# Tuning a minibinder against a Bacteroidota polyketide cyclase family protein

A phenylalanine at the start of a methionine-rich helix is the landmark of this site, and the starting binder surrounds it with side chains from several helices. The target is a Bacteroidota protein annotated as "polyketide cyclase / dehydrase and lipid transport", possibly just one domain of it.

Target sequence: MKYTVAIEINLPRKDVVELFMNPDNYPKWMEGLETYEVLEGEHGKDGARSRYFFKTGKREITMIETILKNDLPERLEVNYKAKGVYNNVISQFEIIDDKSTRYISNQEFRFKGFMKMLGWFMPGAFKKQTYENLEAFKKFVESDPEN

Starting minibinder, 94 residues: DEFEELEELPPESKGNPAGLFFIIEAFVRFLVKKLFPDKEEAKEVFEELLEILDAGQYDYVIVVLYKKVKKLGDENSEKVRFLKKMYSIMDSED

Modelled complex:
């Protein structure tokens, strides 16, 4: 399953990327994130592996992130693995002008077991969730007077 | 409308991967509504499935639904056929 979502952010690209890659900000826009931990390598560097632990009520998701290629401020390619889900994400940041940035997310999903039914019956839900994820980041960066 | 309560989601996640829980729960709610049109029964089934989801036992959802539909007797043959198709999707290669 592959799709693309894009939004426009009213901040210069340099500032958008700095906020995007600062792990201190992750809990501020990734709701339910309880821990972020680098397992191998260095945060943001090619080959780095990190654990994201999310909790919502009684439910827990552990995601393992692998940085495949960091060409920021233009492009970042990342793999995420969770139970029954493989997700490749290409994030691109284009300068619109000196005050605004286009954030483009290219998503690829592969599923196992029960999760295959989600991809088969609810592909639109994933695209909608990606758009909402991008909007949450936009709201965070546009409302933060320090960053 | 109690079945609409089953479609209610936790406060919307603000752009996080935990949105997968939202998608999983919405799909399970869809299955229950399709298989159990009686609102009281649907609510009971959904609450049992929530315990399975909370335990992370996603593959077991179809097993539980199949057992419950089989108990309803032969008039539910369409539902049984639907669940067999779901299981074949889960078990598919690719």
């Amino acid at each position: 399953m592959k799709y693309t979502v894009a939004i426009e952010i009213n901040l210069p690209r340099k500032d958008v990327v700095e906020l995007f890659m600062n792990p201190d900000n992750y809990p501020k826009w990734m709701e339910g994130l309880e821990t972020y931990e680098v397992l191998e390598g260095e945060h943001g560097k090619d080959g780095a592996r990190s654990r994201y632990f999310f909790k919502t009520g009684k439910r827990e998701i552990t995601m393992i992130e692998t940085i495949l290629k960091n060409d920021l401020p233009e492009r970042l390619e990342v793999n995420y693995k969770a139970k029954g889900v493989y997700n490749n994400v290409i994030s691109q940041f284009e300068i619109i002008d000196d005050k605004s940035t286009r954030y483009i997310s290219n998503q690829e999903f592969r599923f196992k077991g029960f999760m295959k039914m989600l991809g088969w019956f609810m592909p639109g839900a994933f695209k909608k969730q990606t758009y909402e994820n991008l909007e949450a980041f936009k709201k965070f960066v546009e409302s933060d007077p320090e960053n | 409308d109690e079945f609409e309560e089953l479609e209610e989601l936790p406060p919307e996640s603000k752009g996080n991967p935990a949105g997968l829980f939202f998608i999983i729960e919405a799909f399970v709610r869809f299955l229950v509504k399709k298989l159990f049109p009686d609102k009281e029964e649907a609510k009971e089934v959904f609450e049992e499935l929530l315990e399975i989801l909370d335990a992370g036992q996603y593959d077991y959802v179809i097993v539980v639904l199949y057992k419950k539909v089989k108990k309803l007797g032969d008039e539910n043959s369409e539902k049984v056929r639907f669940l067999k198709k779901m299981y074949s999707i889960m078990d598919s290669e690719d």

All structures here are computed, and each mutation's effect is inferred from the modelled interface rather than measured. Each trial modifies the best design so far, the incumbent, and is compared with it.

## Trial 1: Ser92→Ala

Ser92, in the binder's tail, hydrogen-bonds to target Lys116 through both backbone and side chain. Alanine is predicted to be neutral and is not kept. The backbone bond survives, which suggests the hydroxyl is dispensable.

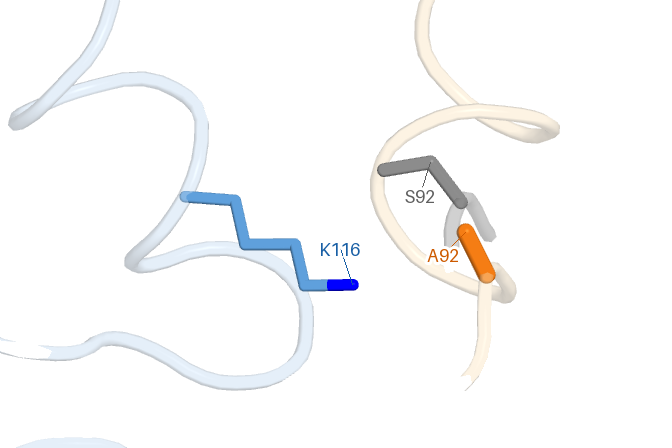
Ser92→Ala beside target Lys116, with the old side chain gray, the new one orange and target residues blue. These views use one predicted model apiece and draw its polar contacts as dashes; a bond that most other predictions lack is treated as absent in the text.

## Trial 2: Gly15→Ile and Lys85→Met

Binder loop residue Gly15 grazes target Trp29, Met30, Glu132, Asn133 and Ala136, while Lys85 in helix 4 brushes target Trp120. Predicted binding is about the same, so the incumbent stays. Ile15 rests against target Gln129 and Glu132, and Met85 skims Phe121. Binder Asn16 and Pro17 lose contacts, perhaps cancelling any gain.

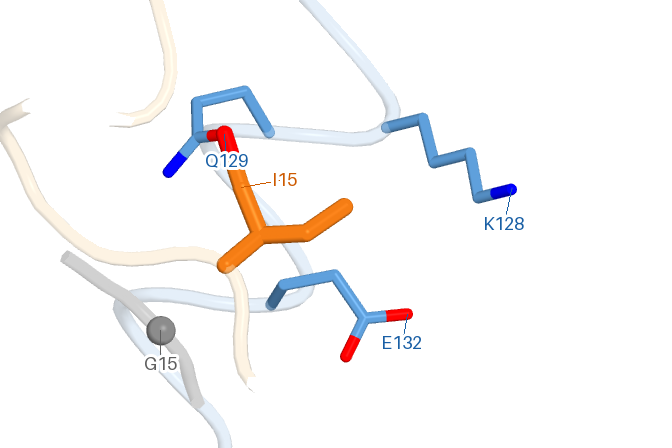
Gly15→Ile near target Lys128, Gln129 and Glu132, with the old binder overlaid on the new pose.

## Trial 3: Ala18→Arg

Ala18, in the loop before helix 1, lies against target Phe54. The mutation is predicted to be neutral and is dropped. Arginine finds no stable partner, so the alanine contact probably contributes little.

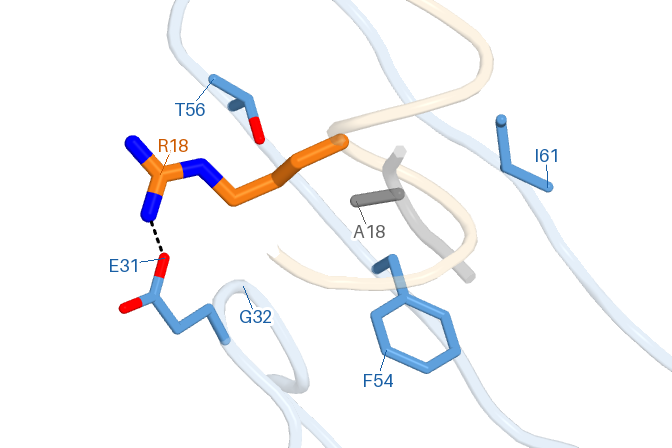
Ala18→Arg with target Glu31, Phe54, Thr56 and Ile61.

## Trial 4: Glu12→Leu and Lys14→Leu

Both loop residues lightly touch target Glu31, and Lys14 also approaches Glu132 and Ala136. The variant is expected to bind about as well as the incumbent, which stays. Leu12 and Leu14 hydrogen-bond to target Glu132 and Gln129, respectively, but through their backbones, which makes no evident use of the hydrophobic side chains.

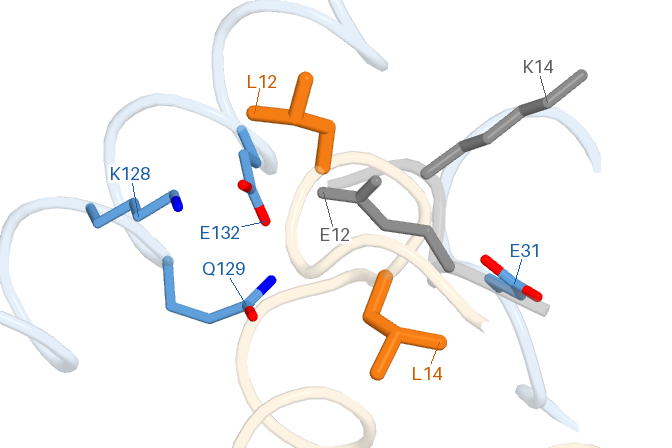
Glu12→Leu and Lys14→Leu near target Glu31, Gln129 and Glu132, with the old binder overlaid on the new pose.

## Trial 5: Leu53→Ile

Leu53 in helix 2 leans on target Arg59. Predicted binding is essentially unchanged, and leucine stays. Isoleucine, which branches closer to the backbone, makes no lasting target contact, suggesting that this interaction is minor.

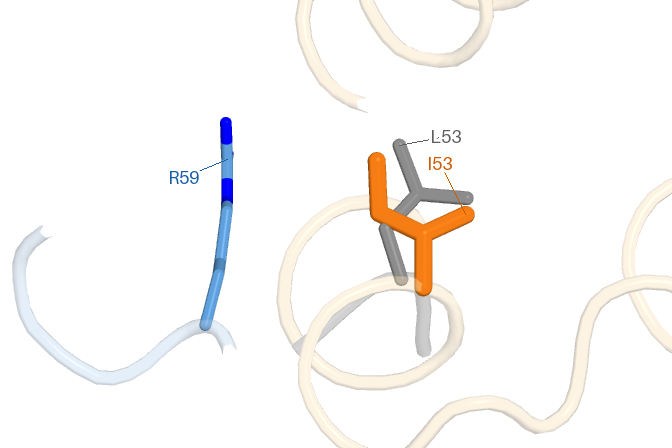
Leu53→Ile beside target Arg59.

## Trial 6: Gly15→Tyr and Asp59→Val

Gly15 sits loosely by target Trp29, Met30 and Asn133, while Asp59 in helix 3 hydrogen-bonds to the backbone of the target's landmark, Phe114. Together the mutations are predicted to be neutral, and neither is kept.

Tyr15 nestles against target Trp29, Met30 and Asn133 and forms backbone hydrogen bonds with Trp29 and Glu31. Valine cannot replace the aspartate's bond, and nearby binder Val61 and Ile62 lose contact with target Phe114 and Met117. A gain in one region may offset a loss in the other.

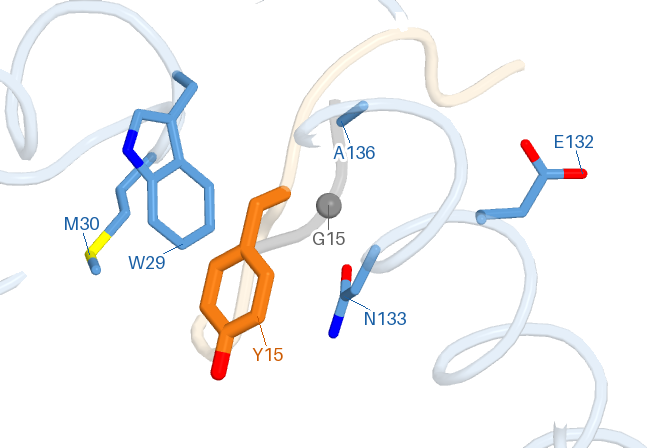
Gly15→Tyr among target Trp29, Met30, Glu132, Asn133 and Ala136.

## Trial 7: Met90→Gln

Met90 in helix 4 covers target Gly113, Phe114 and Met117. Predicted binding holds level with glutamine, and the incumbent stays. Gln90 reaches the same residues, so a similar length and flexibility may be enough here, even with a polar tip.

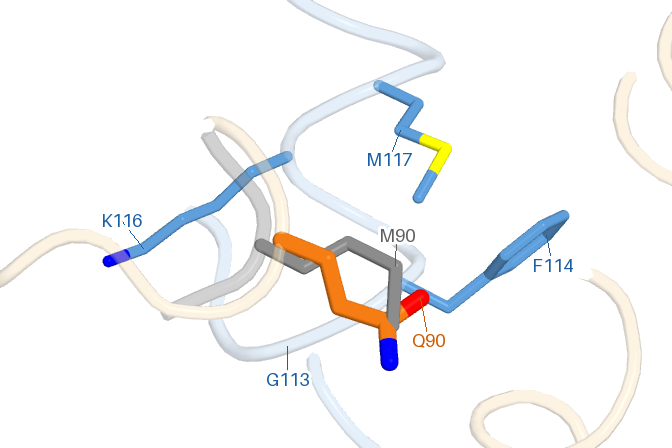
Met90→Gln with target Gly113, Phe114, Lys116 and Met117.

## Trial 8: Asp54→Tyr

Asp54 in helix 2 touches target Lys58 and forms a salt bridge with Arg59. The tyrosine variant is expected to be a stronger binder and becomes the incumbent.

Tyr54 keeps the Lys58 contact and gives up the salt bridge. Lysine and arginine have long hydrocarbon stems, and a ring lying along one may be worth more than an exposed charge pair competing with water. The binder's loop also shifts: Gly15 and Asn16 gain hydrogen bonds to target Glu31 and Thr56, while Pro17 trades target Met63 for Met30. The benefit may therefore be partly indirect.

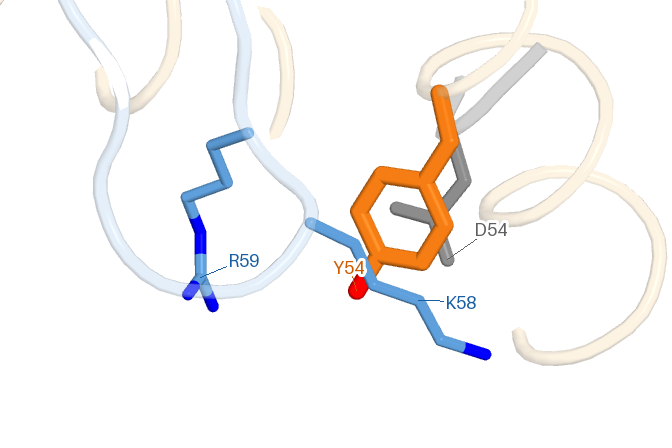
Asp54→Tyr beside target Lys58 and Arg59.

## Trial 9: Phe27→Tyr and Tyr58→Pro

Phe27 in helix 1 sits in a hydrophobic patch of target Phe114, Met117, Leu118, Phe121 and Met122. Tyr58 in helix 3 meets target Lys83, Phe114 and Met115. Predicted binding is far weaker, and both mutations are discarded.

Tyr27 no longer reaches Leu118 or Met122, whereas Pro58 retains the old partners. A hydroxyl may be costly in such a greasy patch, and proline may disturb helix 3. With both changed together, either could be responsible.

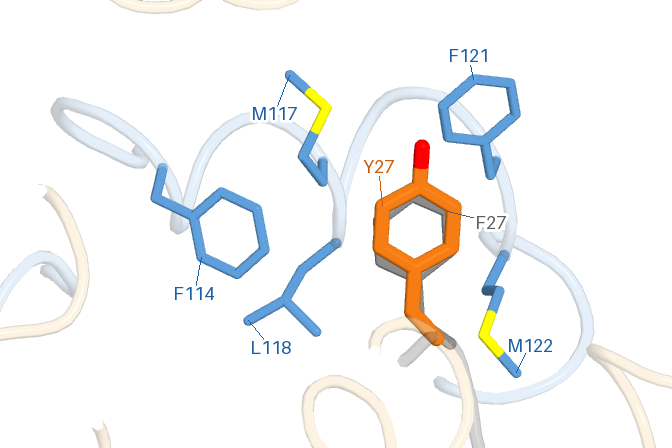
Phe27→Tyr among target Phe114, Met117, Leu118, Phe121 and Met122.

## Trial 10: Gly19→Arg

Gly19 in helix 1 only just reaches target Gln129. Arginine is predicted to be neutral and is not adopted. It lies along Gln129 and forms a salt bridge with target Glu132, but binder Ser13 and Gly15 lose backbone hydrogen bonds to the target, possibly an even trade.

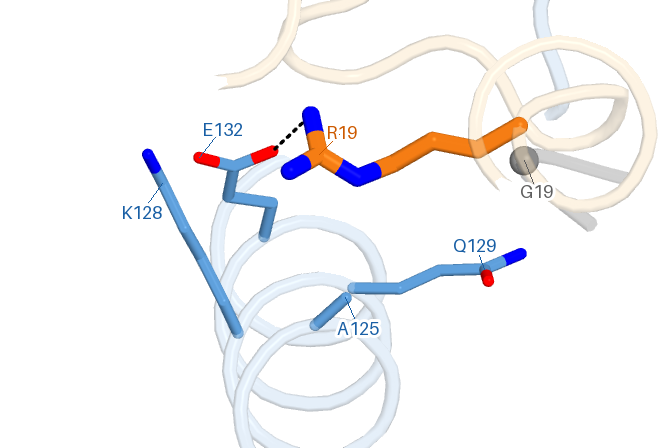
Gly19→Arg with target Ala125, Lys128, Gln129 and Glu132.

## Trial 11: Met90→Asn

The incumbent's Met90 still spans target Gly113, Phe114 and Met117. Asparagine is predicted to be strongly deleterious, so methionine stays.

Asn90 touches Gly113 and Met117 and swaps its packing against Phe114 for a hydrogen bond to that residue's backbone. Its binder neighbour Ile89 loses target Lys116, Met117 and Trp120. Since glutamine is tolerated in trial 7, polarity alone is an unlikely cause. More plausibly, the shorter side chain reaches its partners only by displacing the end of helix 4.

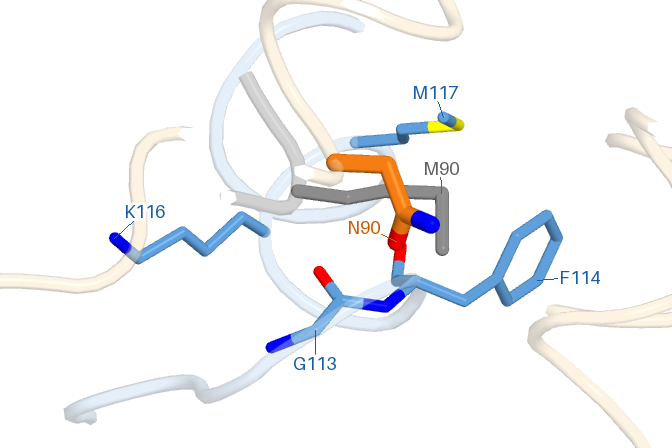
Met90→Asn with target Gly113, Phe114, Lys116 and Met117.

## Trial 12: Gly19→Gln and Glu25→Ala

Gly19 brushes target Gln129, and Glu25, further along helix 1, forms a salt bridge with target Arg59. This variant is expected to be a weaker binder and is set aside.

Gln19 remains a marginal contact, Ala25 has no steady partner, and the preceding loop loses hydrogen bonds to the target. Given that position 19 accepts arginine, the missing salt bridge is the likelier cause, although no trial isolates it.

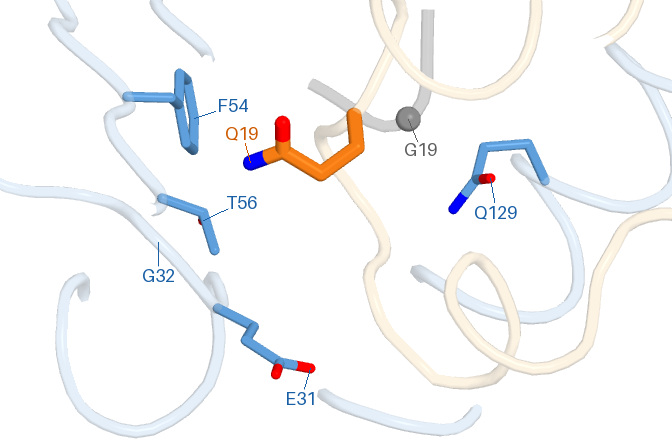
Gly19→Gln with target Glu31, Phe54, Thr56 and Gln129.

## Trial 13: Gly19→Tyr

Here Gly19, with its faint contact to target Gln129, changes alone. Predicted binding is about level, and glycine stays. The ring settles against target Phe126 and Gln129, while binder Ser13 and Asn16 lose backbone bonds to Gln129. Bulk here seems to redistribute contacts without adding much.

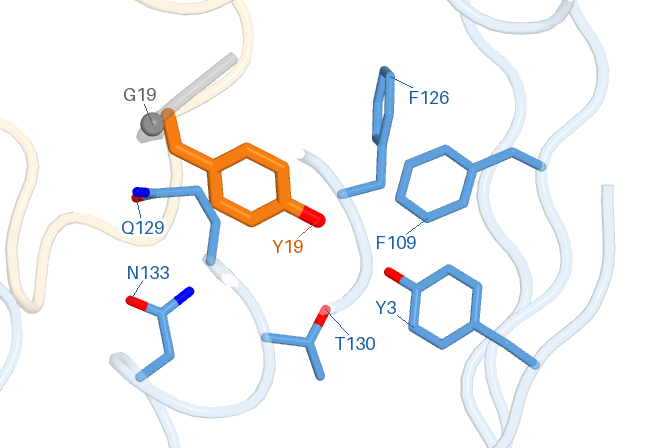
Gly19→Tyr with target Phe126, Gln129, Thr130 and Asn133.

## Trial 14: Ala18→Pro and Met86→Leu

In the incumbent, Ala18 touches target Phe54 and Ile61, and Met86 in helix 4 touches target Met117. The pair is predicted to be beneficial, and both mutations join Tyr54 in the new incumbent.

Pro18 retains Phe54, Leu86 bridges target Met117 and Phe121, and binder Leu20 picks up Ile61, although some loop hydrogen bonds disappear. Proline may stiffen the entry to helix 1, and branched leucine may fit the hydrophobic surface more snugly. Neither can be credited alone.

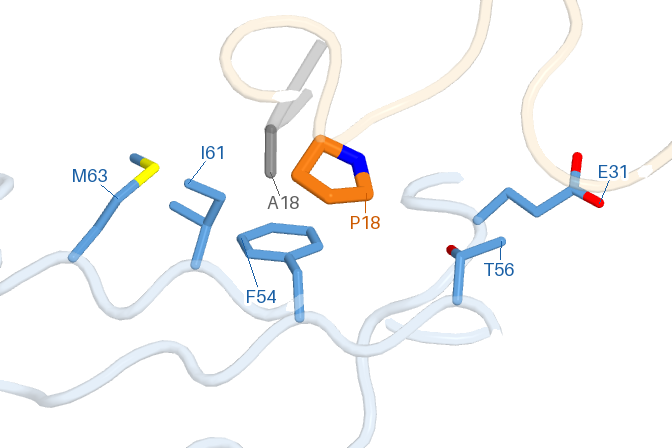
Ala18→Pro with target Phe54, Thr56, Ile61 and Met63.

## Trial 15: Glu12→Ile and Gly15→Glu

Binder Glu12 now skims target Glu31 and Thr56, and Gly15 skims target Gln129 and Glu132. The mutations are predicted to be neutral, leaving the incumbent in place. Ile12 lies against Gln129 and Glu132, Glu15 grazes Glu31, and binder Pro17 loses target Phe54. The loop again appears to exchange one comparable arrangement for another.

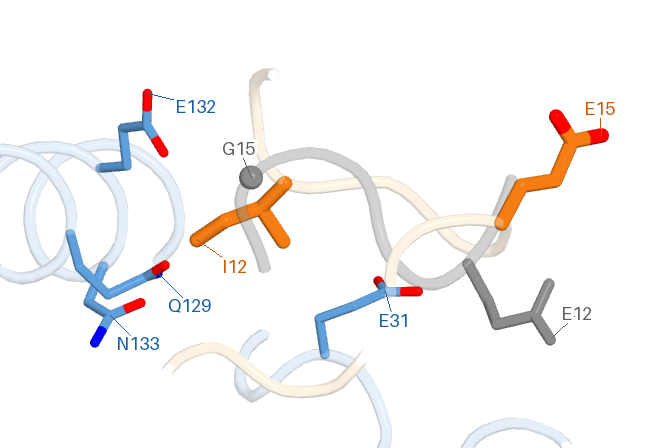
Glu12→Ile and Gly15→Glu near target Glu31, Gln129, Glu132 and Asn133, with the old binder overlaid on the new pose.

## The resulting design

The best design overall comes from trial 14 and carries Ala18→Pro, Asp54→Tyr and Met86→Leu. Its interface is modelled with confidence, and its predicted binding is stronger than that of the start.

Final sequence: DEFEELEELPPESKGNPPGLFFIIEAFVRFLVKKLFPDKEEAKEVFEELLEILYAGQYDYVIVVLYKKVKKLGDENSEKVRFLKKLYSIMDSED

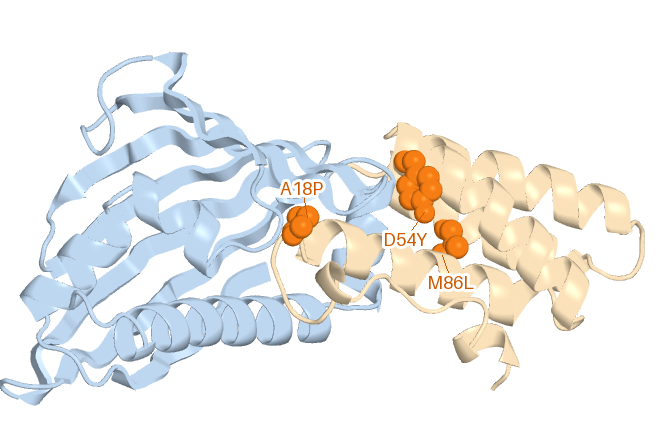
The final complex, with the target pale blue, the binder pale orange and the mutated side chains as orange spheres.

## What this target wants from a binder

The predictions favor hydrophobic coverage of the target from Phe114 to Phe126. Binder Leu20, Ile23, Ile24 and Phe27 supply it from helix 1, Tyr58, Val61 and Ile62 from helix 3, and Leu86, Ile89 and Met90 from helix 4. Many of these are never mutated, so their importance rests on modelled contacts. Position 90 appears to need reach, which methionine or glutamine provides.

At target Lys58 and Arg59, the favored arrangement mixes an aromatic ring at binder position 54 with acidic partners, Glu51 for Lys58 and Glu25 for Arg59. Pro18 and Leu86 are favored as a pair.

The predictions argue against asparagine at 90, against Tyr27 combined with Pro58 and, less severely, against Ala25 combined with Gln19. Extra contacts from binder positions 12, 14, 15 and 19 bring no predicted gain in the variants tried, so weigh any new contact against what the rest of the interface gives up.